The starting design was an antibody Fv modelled against a PilZ domain-containing protein from Alcanivorax. It sat across several of the target's strands, the neighbouring loops and the beginning of a helix.

Target sequence: MERRRFRRPRLRLNVKASIGSQPIGHVLNLTDEGVCLTGRGVPPSQVQPLRLDLPIPLYGQREVAVMATPCWHDYLPNGHWRGGFHLQVDDDAVSLLTTLAGRYGDV

Starting design: VH: QVQLVQSGAEVKKPGASVKVSCKAFGYTFTGYAIHWVRQAPGQGLEWVGWIRPYNGNTNYAQKFQGRVTMTRDTSISTAYMELSRLRSDDTAVYYCARKASDIPGLDIWGQGTMVTVSS VL: DIQMTQSPSSVSASVGDRVTIACRASESIGHNLNWYQQRPGKAPQLLIYAASYLHSGVPSRFSGSGSGTDFTLTINSLQPEDFATYYCQQTNSSPRTFGGGTKLEIK

Here is the predicted structure of the unmutated complex.
């Protein structure tokens, strides 16, 4: 079993994640190449577009679209899951994710 | 109402330059990349490049590198595409389109600007 | 550059028919494929993003499928307003190349 531990900076802000209009959880940590999410129910099991909602604007944006590939997940005792995802982001949004991870992460 | 409104049709001679404008309405201009896509008469779509209005960063298709310049004026919510050293095969409708922030697609398109290059 | 090949280049069909349009990438693009509809004399409109997700307001008779190099757009129960040209576009890497288009004509 491959487990991708959180080597990415933890975000100091509450960033929520959705698939389309459906909320699925929130971000535990983020870089421009990967994210760890937590949520309830069933974790995503296939490649999906995600919308990340920022609590405050960054470069005039409150949201960013990413393509997320599931890598691993664990079920927690409290009915939550957590999981790691590889990210691919549009090249016009790479600087946003890099800034988010650098400015608001625990780096 | 969210929309992109482009400047009017242009007729140019070979060797000239053209500058097409794209004005944004109904949303925060700086929050979204603007892509430029052209379409020669009777032909398909061709991606030209993008500009990110917040910081002015650009990315151009290699085919246009050295001839295209994308700029913006954030005070009037307007993006520009300038194409220099025009030749007849640059005759096309030039579209600006907004890259959505919540999905990976171009969700709002301008009406297009016909640029005709003829001697 | 990634080449995008659409087939067929044109198709004639009747109202109520099911139409399938193919798009092939010269190398794997994962799920990074969008479909656009262009009605005569109009700007393109986004139909499908990330291979299979319908853009807001797109009728459910449209569907997309595929991953890697082979993708399809399907229109179930063709309507008169579906007379248009359809383009795929890869969003995996720059330049963001379009397919050559498929013109859908109504018999």
């Amino acid at each position: 079993m491959e487990r991708r531990r959180f080597r990415r900076p933890r975000l100091r802000l509450n960033v929520k994640a959705s698939i389309g209009s459906q909320p699925i959880g929130h971000v535990l940590n983020l870089t421009d190449e990967g994210v760890c999410l937590t949520g309830r129910g069933v974790p995503p099991s296939q490649v999906q577009p995600l919308r990340l909602d920022l609590p405050i604007p960054l470069y005039g944006q409150r949201e960013v679209a990413v393509m997320a590939t599931p890598c691993w997940h664990d079920y927690l005792p409290n009915g939550h899951w957590r999981g790691g995802f590889h990210l691919q982001v549009d090249d016009d949004a790479v600087s946003l994710l890099t800034t988010l991870a650098g400015r608001y992460g625990d780096v | 109402q969210v929309q992109l409104v482009q400047s009017g049709a242009e007729v140019k001679k070979p060797g000239a330059s053209v500058k097409v404008s794209c004005k944004a309405f109904g949303y925060t201009f700086t929050g979204y990349a603007i892509h430029w896509v052209r379409q020669a008469p009777g032909q398909g779509l061709e991606w030209v490049g993008w500009i990110r209005p917040y910081n002015g960063n650009t990315n151009y298709a290699q085919k246009f590198q050295g001839r295209v310049t994308m700029t913006r004026d954030t005070s009037i919510s307007t993006a520009y595409m300038e194409l220099s050293r025009l030749r007849s095969d640059d005759t096309a409708v030039y579209y600006c389109a907004r890259k959505a922030s919540d999905i990976p697609g171009l969700d709002i398109w301008g009406q297009g600007t016909m640029v005709t290059v003829s001697s | 550059d990634i080449q995008m090949t659409q087939s067929p280049s044109s198709v004639s069909a009747s109202v109520g028919d099911r139409v399938t349009i193919a798009c092939r990438a010269s190398e794997s693009i994962g799920h990074n494929l969008n479909w656009y509809q262009q009605r005569p004399g109009k700007a393109p409109q986004l139909l499908i993003y990330a291979a299979s997700y319908l853009h807001s307001g797109v009728p459910s008779r449209f569907s997309g499928s595929g991953s890697g190099t082979d993708f399809t757009l399907t229109i179930n129960s063709l309507q008169p307003e579906d007379f248009a040209t359809y383009y795929c576009q890869q969003t995996n890497s720059s330049p963001r190349t379009f397919g050559g288009g498929t013109k859908l004509e109504i018999k």

Every structure and binding outcome described here was computed, and none was measured. Binder residues carry H: for the heavy chain or L: for the light chain, and target residues have no prefix. Numbering runs sequentially along each chain and follows no antibody scheme.

On the target, D90, D91 and D92 formed an acidic patch where a loop entered the helix. H:K99 and L:R96 made salt bridges there, while H:H35 and H:W50 supplied hydrogen bonds. Elsewhere, CDR-H2 met the loop containing Y59 and Q61, CDR-H3 lay along a strand at E63 and A65, and the light chain covered V47, P49, M67 and Q88. Each variant was compared with the parent sequence, meaning the best design up to that point.

The first substitution, H:G31L, replaced a CDR-H1 glycine that only grazed Y59, G60 and Q61. Predicted binding strength for this variant was far lower than for the parent sequence. The complex could not be modelled with confidence, so there were no new contacts to interpret. The site may have lacked room for leucine, or the loop may have needed a backbone shape that glycine adopts more easily.

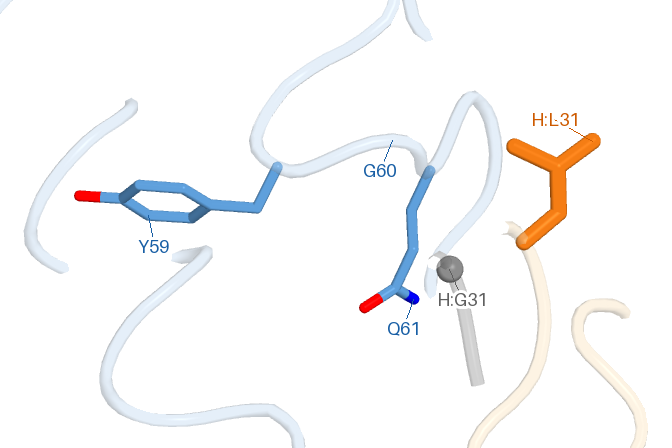
H:G31L is shown beside target residues Y59, G60 and Q61, with the old side chain in gray, the new one in orange and the target's residues in blue. Throughout, dashed lines are the polar contacts of just the one model drawn; only those that persist from model to model count as bonds in the text.

H:N59R changed a CDR-H2 asparagine that lay just within reach of D91. With this substitution in place, the binder was predicted to outperform the parent sequence, and H:N59R was carried forward. The arginine formed a salt bridge with D91. Its greater length and positive charge probably turned a marginal contact with the acidic patch into a useful one.

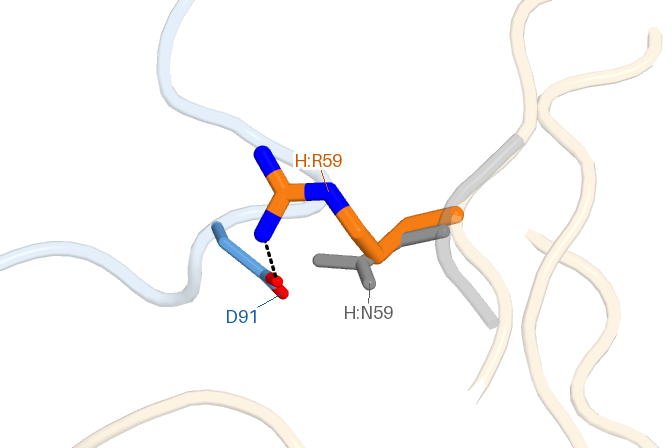
H:N59R is shown with target residue D91.

The next variant paired H:A33I in CDR-H1 with L:N32L in CDR-L1. The alanine had rested against D92, and the asparagine had hydrogen-bonded to Q88. Their joint effect on predicted binding was to strengthen it, and both entered the parent sequence. H:I33 packed against D92 and L:L32 against Q88. Packing also appeared between H:R52 and Y59, H:K99 and D92, and L:H31 and M67, while the H:R59 salt bridge disappeared, along with the packing of H:W50 on D91 and L:A50 on P49. The two hydrophobic side chains may have seated the binder more snugly, but neither could be credited alone.

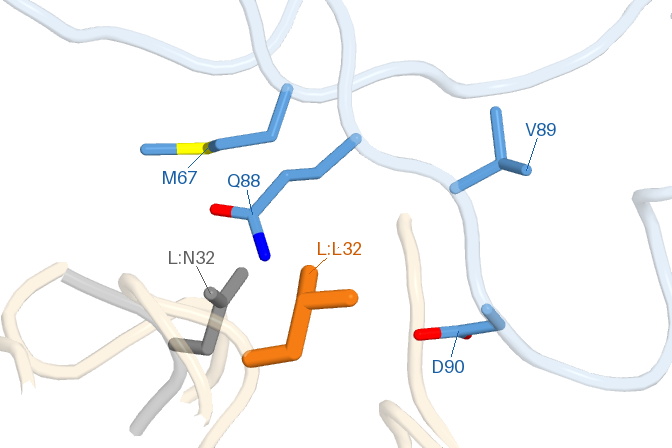
L:N32L is shown among target residues M67, Q88, V89 and D90.

H:R52K and H:D102I were also made together. In CDR-H2, H:R52 had lain against Y59 and hydrogen-bonded to Q61 and the backbone of D92. In CDR-H3, H:D102 had touched R51, close to the like charge of E63. What the pair did, basically, was reduce predicted binding by a large margin. The lysine kept only the bond to the D92 backbone, and the isoleucine still touched R51. The backbone hydrogen bond between H:S101 and A65 was lost, as was some light-chain packing on D90 and D91. Lysine lacks arginine's flat, branched hydrogen-bonding group, which offered a plausible explanation, although the isoleucine could have contributed.

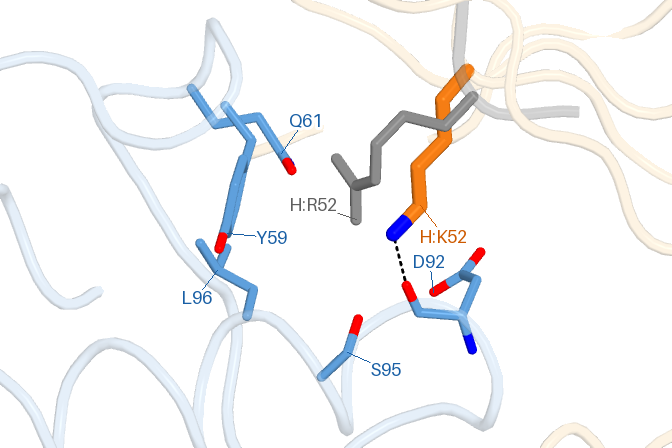
H:R52K is shown with target residues Y59, Q61, D92, S95 and L96.

H:D102S changed only the aspartate beside R51 and E63. Against the parent sequence, it likely tied on predicted binding and was not kept. Serine maintained the contact with R51 and removed the negative charge near E63, suggesting that the apparent repulsion had cost little.

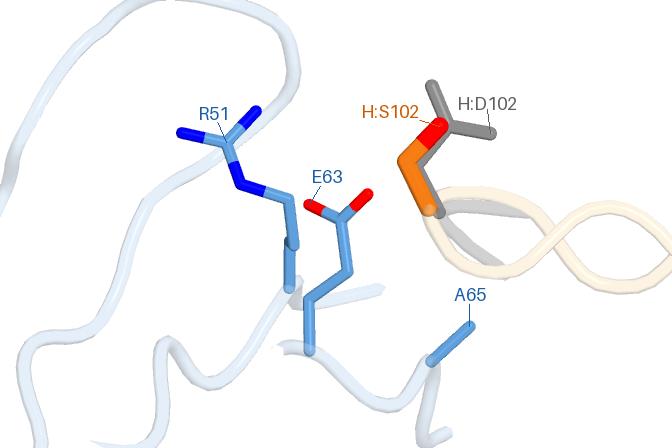
H:D102S is shown with target residues R51, E63 and A65.

L:L32R placed a positive charge where leucine had packed against Q88. In the parent sequence, this substitution seemed unfavorable to computed binding. The arginine made a salt bridge with D90 and a hydrogen bond to the backbone of V89, and H:R59 regained its bridge to D91. However, L:T91 lost its hydrogen bond to D90, H:K99 its packing there, and L:Y53 its bond to the V47 backbone. The arginine may have competed for an aspartate that already had partners, so its new salt bridge had to be weighed against what it displaced.

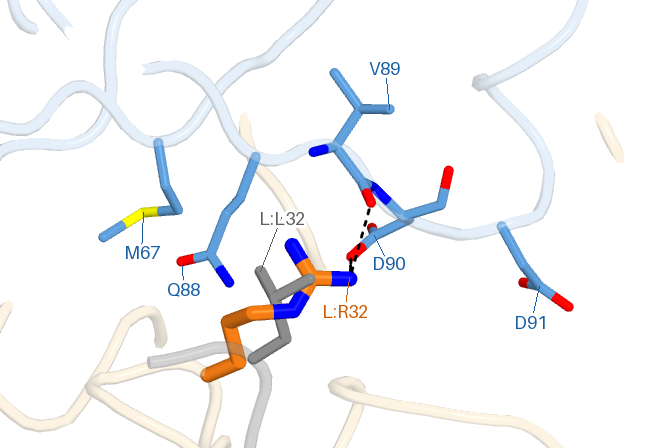
L:L32R is shown with target residues M67, Q88, V89, D90 and D91.

L:Y49F removed the hydroxyl from a framework tyrosine resting on the target's P49. Modelled binding strength for this variant seemed level with the parent sequence, which stayed unchanged. Phenylalanine rested on the same proline, so the ring was apparently sufficient for this contact.

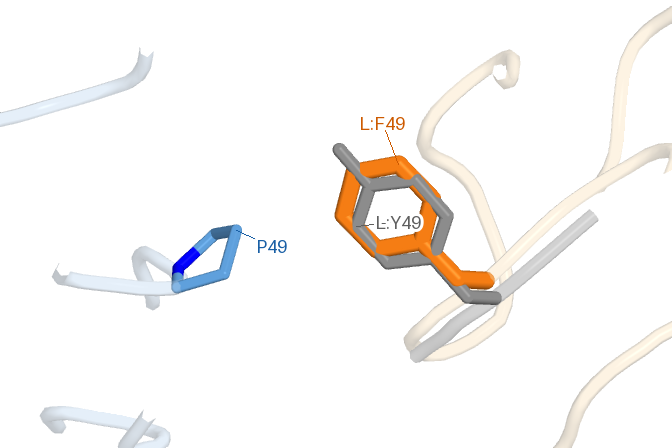
L:Y49F is shown beside target residue P49.

L:L32Q and L:A50K together replaced the leucine against Q88 and a CDR-L2 alanine against M67. With both in place, the binder was predicted to underperform the parent sequence severely. No reliable arrangement of the complex emerged. A long, charged lysine may have fitted poorly against the methionine, and glutamine may have given up useful nonpolar packing, but the two effects could not be separated.

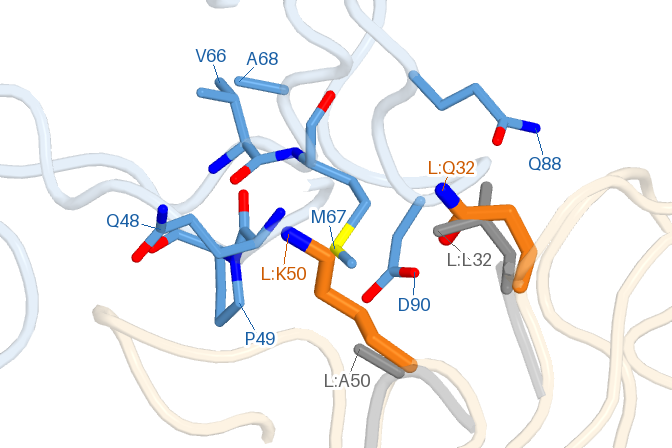
L:L32Q and L:A50K are laid onto the parent's pose, near target residues including P49, M67, Q88 and D90.

H:K99R exchanged one positive residue for another in CDR-H3, where lysine had both packed against and formed salt bridges with D90 and D92. Its predicted effect on binding was to leave it about as it was, and lysine was retained. Arginine preserved both bridges and the packing on D92. Packing on D90 and the backbone bond from H:S101 to A65 disappeared, evidently at little net cost.

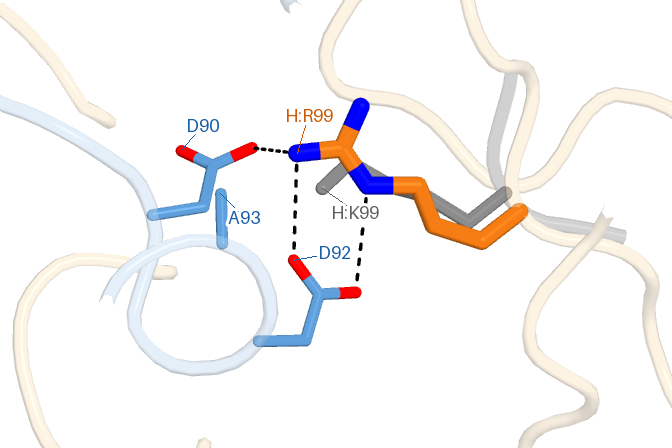
H:K99R is shown with target residues D90, D92 and A93.

H:D102K reversed the charge of the residue that touched R51 and sat near E63. Basically, this left computed binding where it had been, and the substitution was not adopted. Lysine packed against both R51 and E63 without forming a salt bridge, and H:P104 gained packing on A65 as H:S101 lost its backbone bond there. Negative, neutral and positive side chains had now fared alike at H:102, suggesting that charge mattered little there. This also made H:R52K the likelier cause of the earlier paired loss, though H:D102I was never tested alone.

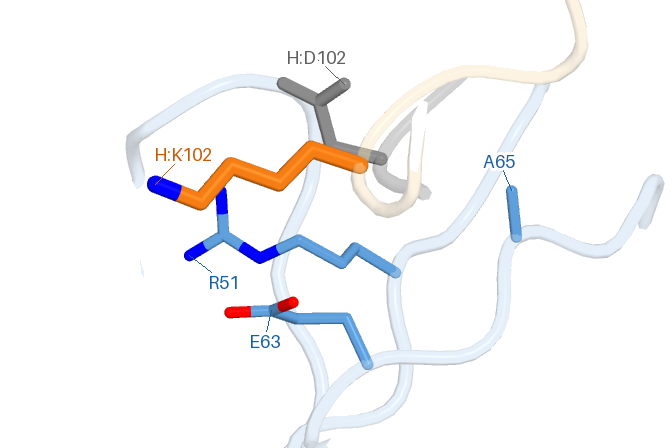
H:D102K is shown with target residues R51, E63 and A65.

H:I103N made a polar residue of a CDR-H3 isoleucine that only brushed A65. Against the parent sequence, it likely lost on predicted binding. Asparagine made only glancing contact with A65 and D90, while H:K99 lost its packing on D90, H:S101 its backbone bond to A65, and L:Y49 its packing on P49. These scattered changes suggested that isoleucine had helped to shape or support the loop despite having little direct contact with the target.

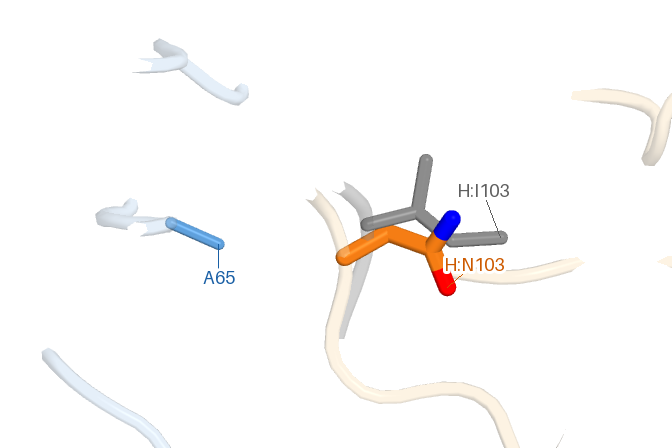
H:I103N is shown beside target residue A65.

L:T91Q lengthened a CDR-L3 residue that had packed against D90, hydrogen-bonded to it, and shared a backbone hydrogen bond with D91. When placed in the parent sequence, it appeared unfavorable to predicted binding. Glutamine kept only a hydrogen bond to D90. L:S94 gained a bond to D91, but the bonds from H:H35 to D92 and from L:Y53 to V47 were lost, as was H:K99 packing on D90. The compact threonine probably allowed a closer fit to the acidic patch.

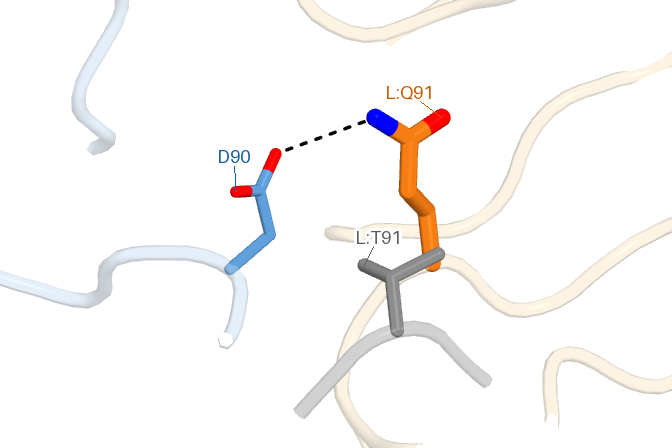
L:T91Q is shown beside target residue D90.

H:S101Y in CDR-H3 was combined with L:G30S in CDR-L1. The original serine had packed against and hydrogen-bonded to E63, besides pairing its backbone with A65, whereas the glycine had scarcely reached Q88. Predicted binding strength for this variant fell far below that of the parent sequence. H:Y101 still touched E63 but made neither hydrogen bond. L:S30 bonded to Q88 and L:L32 gained contact with M67, while L:N92 lost its bond to Q88 and L:Y53 its bond to V47. A bulky ring may have disturbed the close approach of CDR-H3 to the strand, although this pair did not isolate that effect.

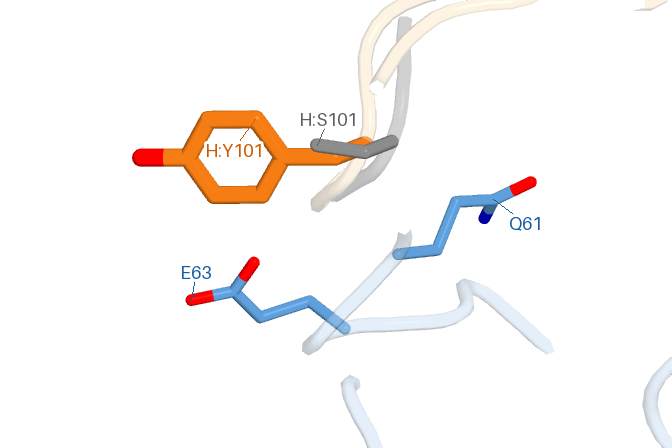
H:S101Y is shown with target residues Q61 and E63.

L:G30Y put a large ring on that same light-chain glycine at the edge of Q88. With it in place, the binder roughly matched the parent sequence in predicted binding, and glycine stayed. The tyrosine packed against Q88, and L:S94 gained a hydrogen bond to D91 as L:N92 lost its bond to Q88. The position evidently had room for a side chain, which pointed toward H:S101Y as the more likely problem in the preceding pair.

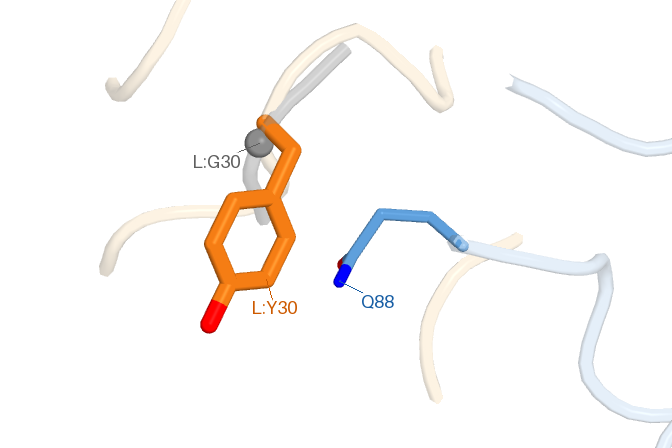
L:G30Y is shown beside target residue Q88.

H:K99S removed the long, charged side chain that bridged D90 and D92. Its effect on modelled binding was to leave it essentially unchanged, and the parent sequence was kept. Serine made a hydrogen bond to D92, and both salt bridges were gone. The contacts did not explain this tolerance. One possibility was that the bridges had only just repaid the cost of removing water from the lysine's charge.

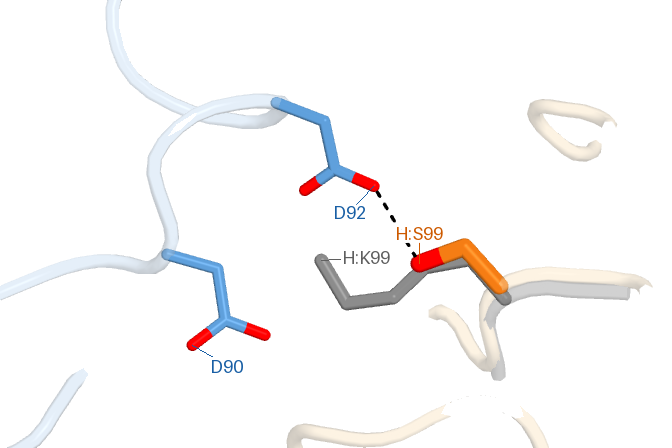
H:K99S is shown with target residues D90 and D92.

L:Y53F altered a CDR-L2 tyrosine that had hydrogen-bonded to the V47 backbone and lain against Q48 and P49. In essence, it left predicted binding as it was and was not carried forward. Phenylalanine retained only the P49 contact, while L:L32 picked up packing on M67. As at L:49, the hydroxyl seemed dispensable when a ring remained against the proline.

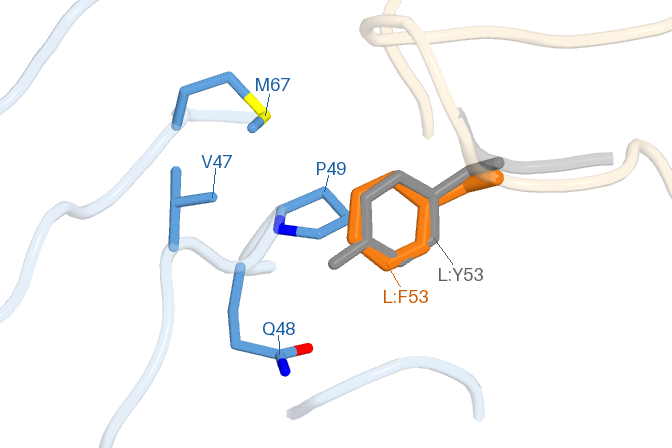
L:Y53F is shown with target residues V47, Q48, P49 and M67.

H:P104M replaced a CDR-H3 proline that made only faint contact with A65 and D90. Against the parent sequence, it likely won on predicted binding, and it was carried forward. Methionine packed against A65, V66, M67, V89 and D90. Its flexible, nonpolar side chain probably filled a largely hydrophobic space that proline had left open. That apparently outweighed the loss of the L:N92 hydrogen bond to Q88 and the L:R96 salt bridge to D90.

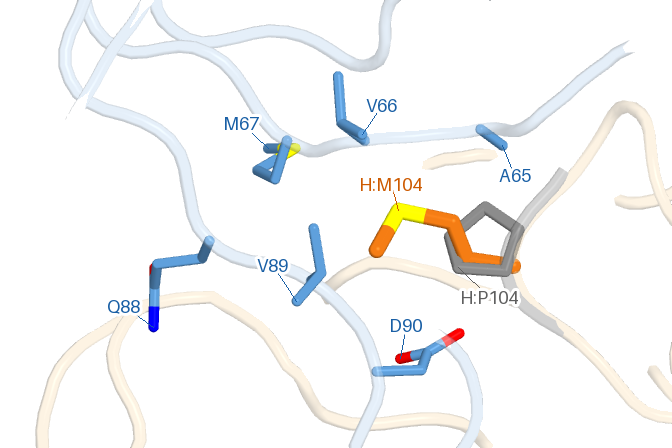
H:P104M is shown among target residues A65, V66, M67, Q88, V89 and D90.

L:N92R changed a CDR-L3 asparagine that now only skimmed Q88 and D91. Placed in the new parent sequence, it seemed inconsequential for predicted binding and was not kept. Arginine hardly reached D91 and formed no salt bridge. L:H31 gained a hydrogen bond to Q88, while L:I29 lost its backbone bond there and H:M104 lost contact with V89. Simply adding positive charge near the acidic patch was apparently not enough.

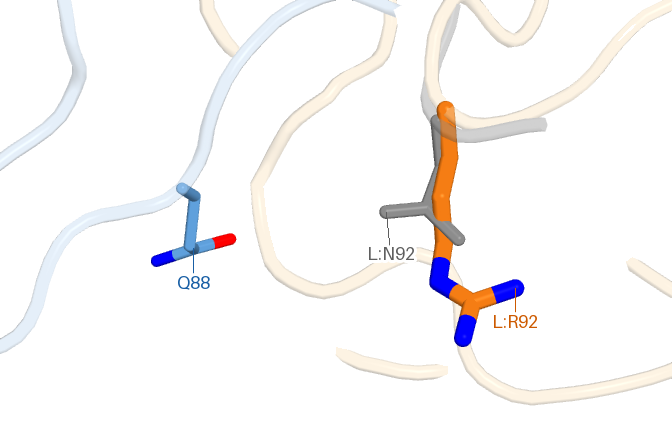
L:N92R is shown beside target residue Q88.

The best design overall carried H:A33I, H:N59R, H:P104M and L:N32L. It was predicted to bind far better than the starting design, and its interface was modelled with confidence.

Final design: VH: QVQLVQSGAEVKKPGASVKVSCKAFGYTFTGYIIHWVRQAPGQGLEWVGWIRPYNGNTRYAQKFQGRVTMTRDTSISTAYMELSRLRSDDTAVYYCARKASDIMGLDIWGQGTMVTVSS VL: DIQMTQSPSSVSASVGDRVTIACRASESIGHLLNWYQQRPGKAPQLLIYAASYLHSGVPSRFSGSGSGTDFTLTINSLQPEDFATYYCQQTNSSPRTFGGGTKLEIK

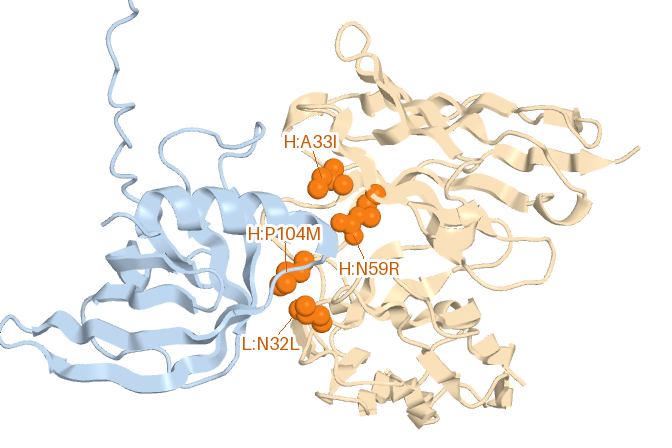
The whole final complex is shown with the target in pale blue, the binder in pale orange and the side chains that differ from the start as orange spheres.

For this target, the predictions favored hydrophobic packing alongside well-placed polar contacts. Methionine suited H:104, where it reached A65, V66, M67 and V89. Isoleucine at H:33 and leucine at L:32 were favored as a pair, against D92 and Q88 respectively. At L:49 and L:53, either tyrosine or phenylalanine served to cover P49.

The acidic patch from D90 to D92 was held in the final model by H:H35, H:W50, H:K99, L:R96 and a compact threonine at L:91. Arginine at H:59 improved predicted binding when introduced, although its salt bridge did not persist. Paired substitutions gave less direct support for keeping arginine at H:52, facing Y59 and Q61, a small hydrogen-bonding residue at H:101, facing E63, and alanine at L:50, facing M67. Positions H:99, H:102, L:30 and L:92 tolerated the single substitutions tried.

The predictions argued against leucine in place of H:G31, a longer side chain such as glutamine at L:91, a polar residue such as asparagine at H:103, and arginine at L:32. They favored a binder that filled the target's nonpolar surface while preserving the close fit of its loops around the aspartates.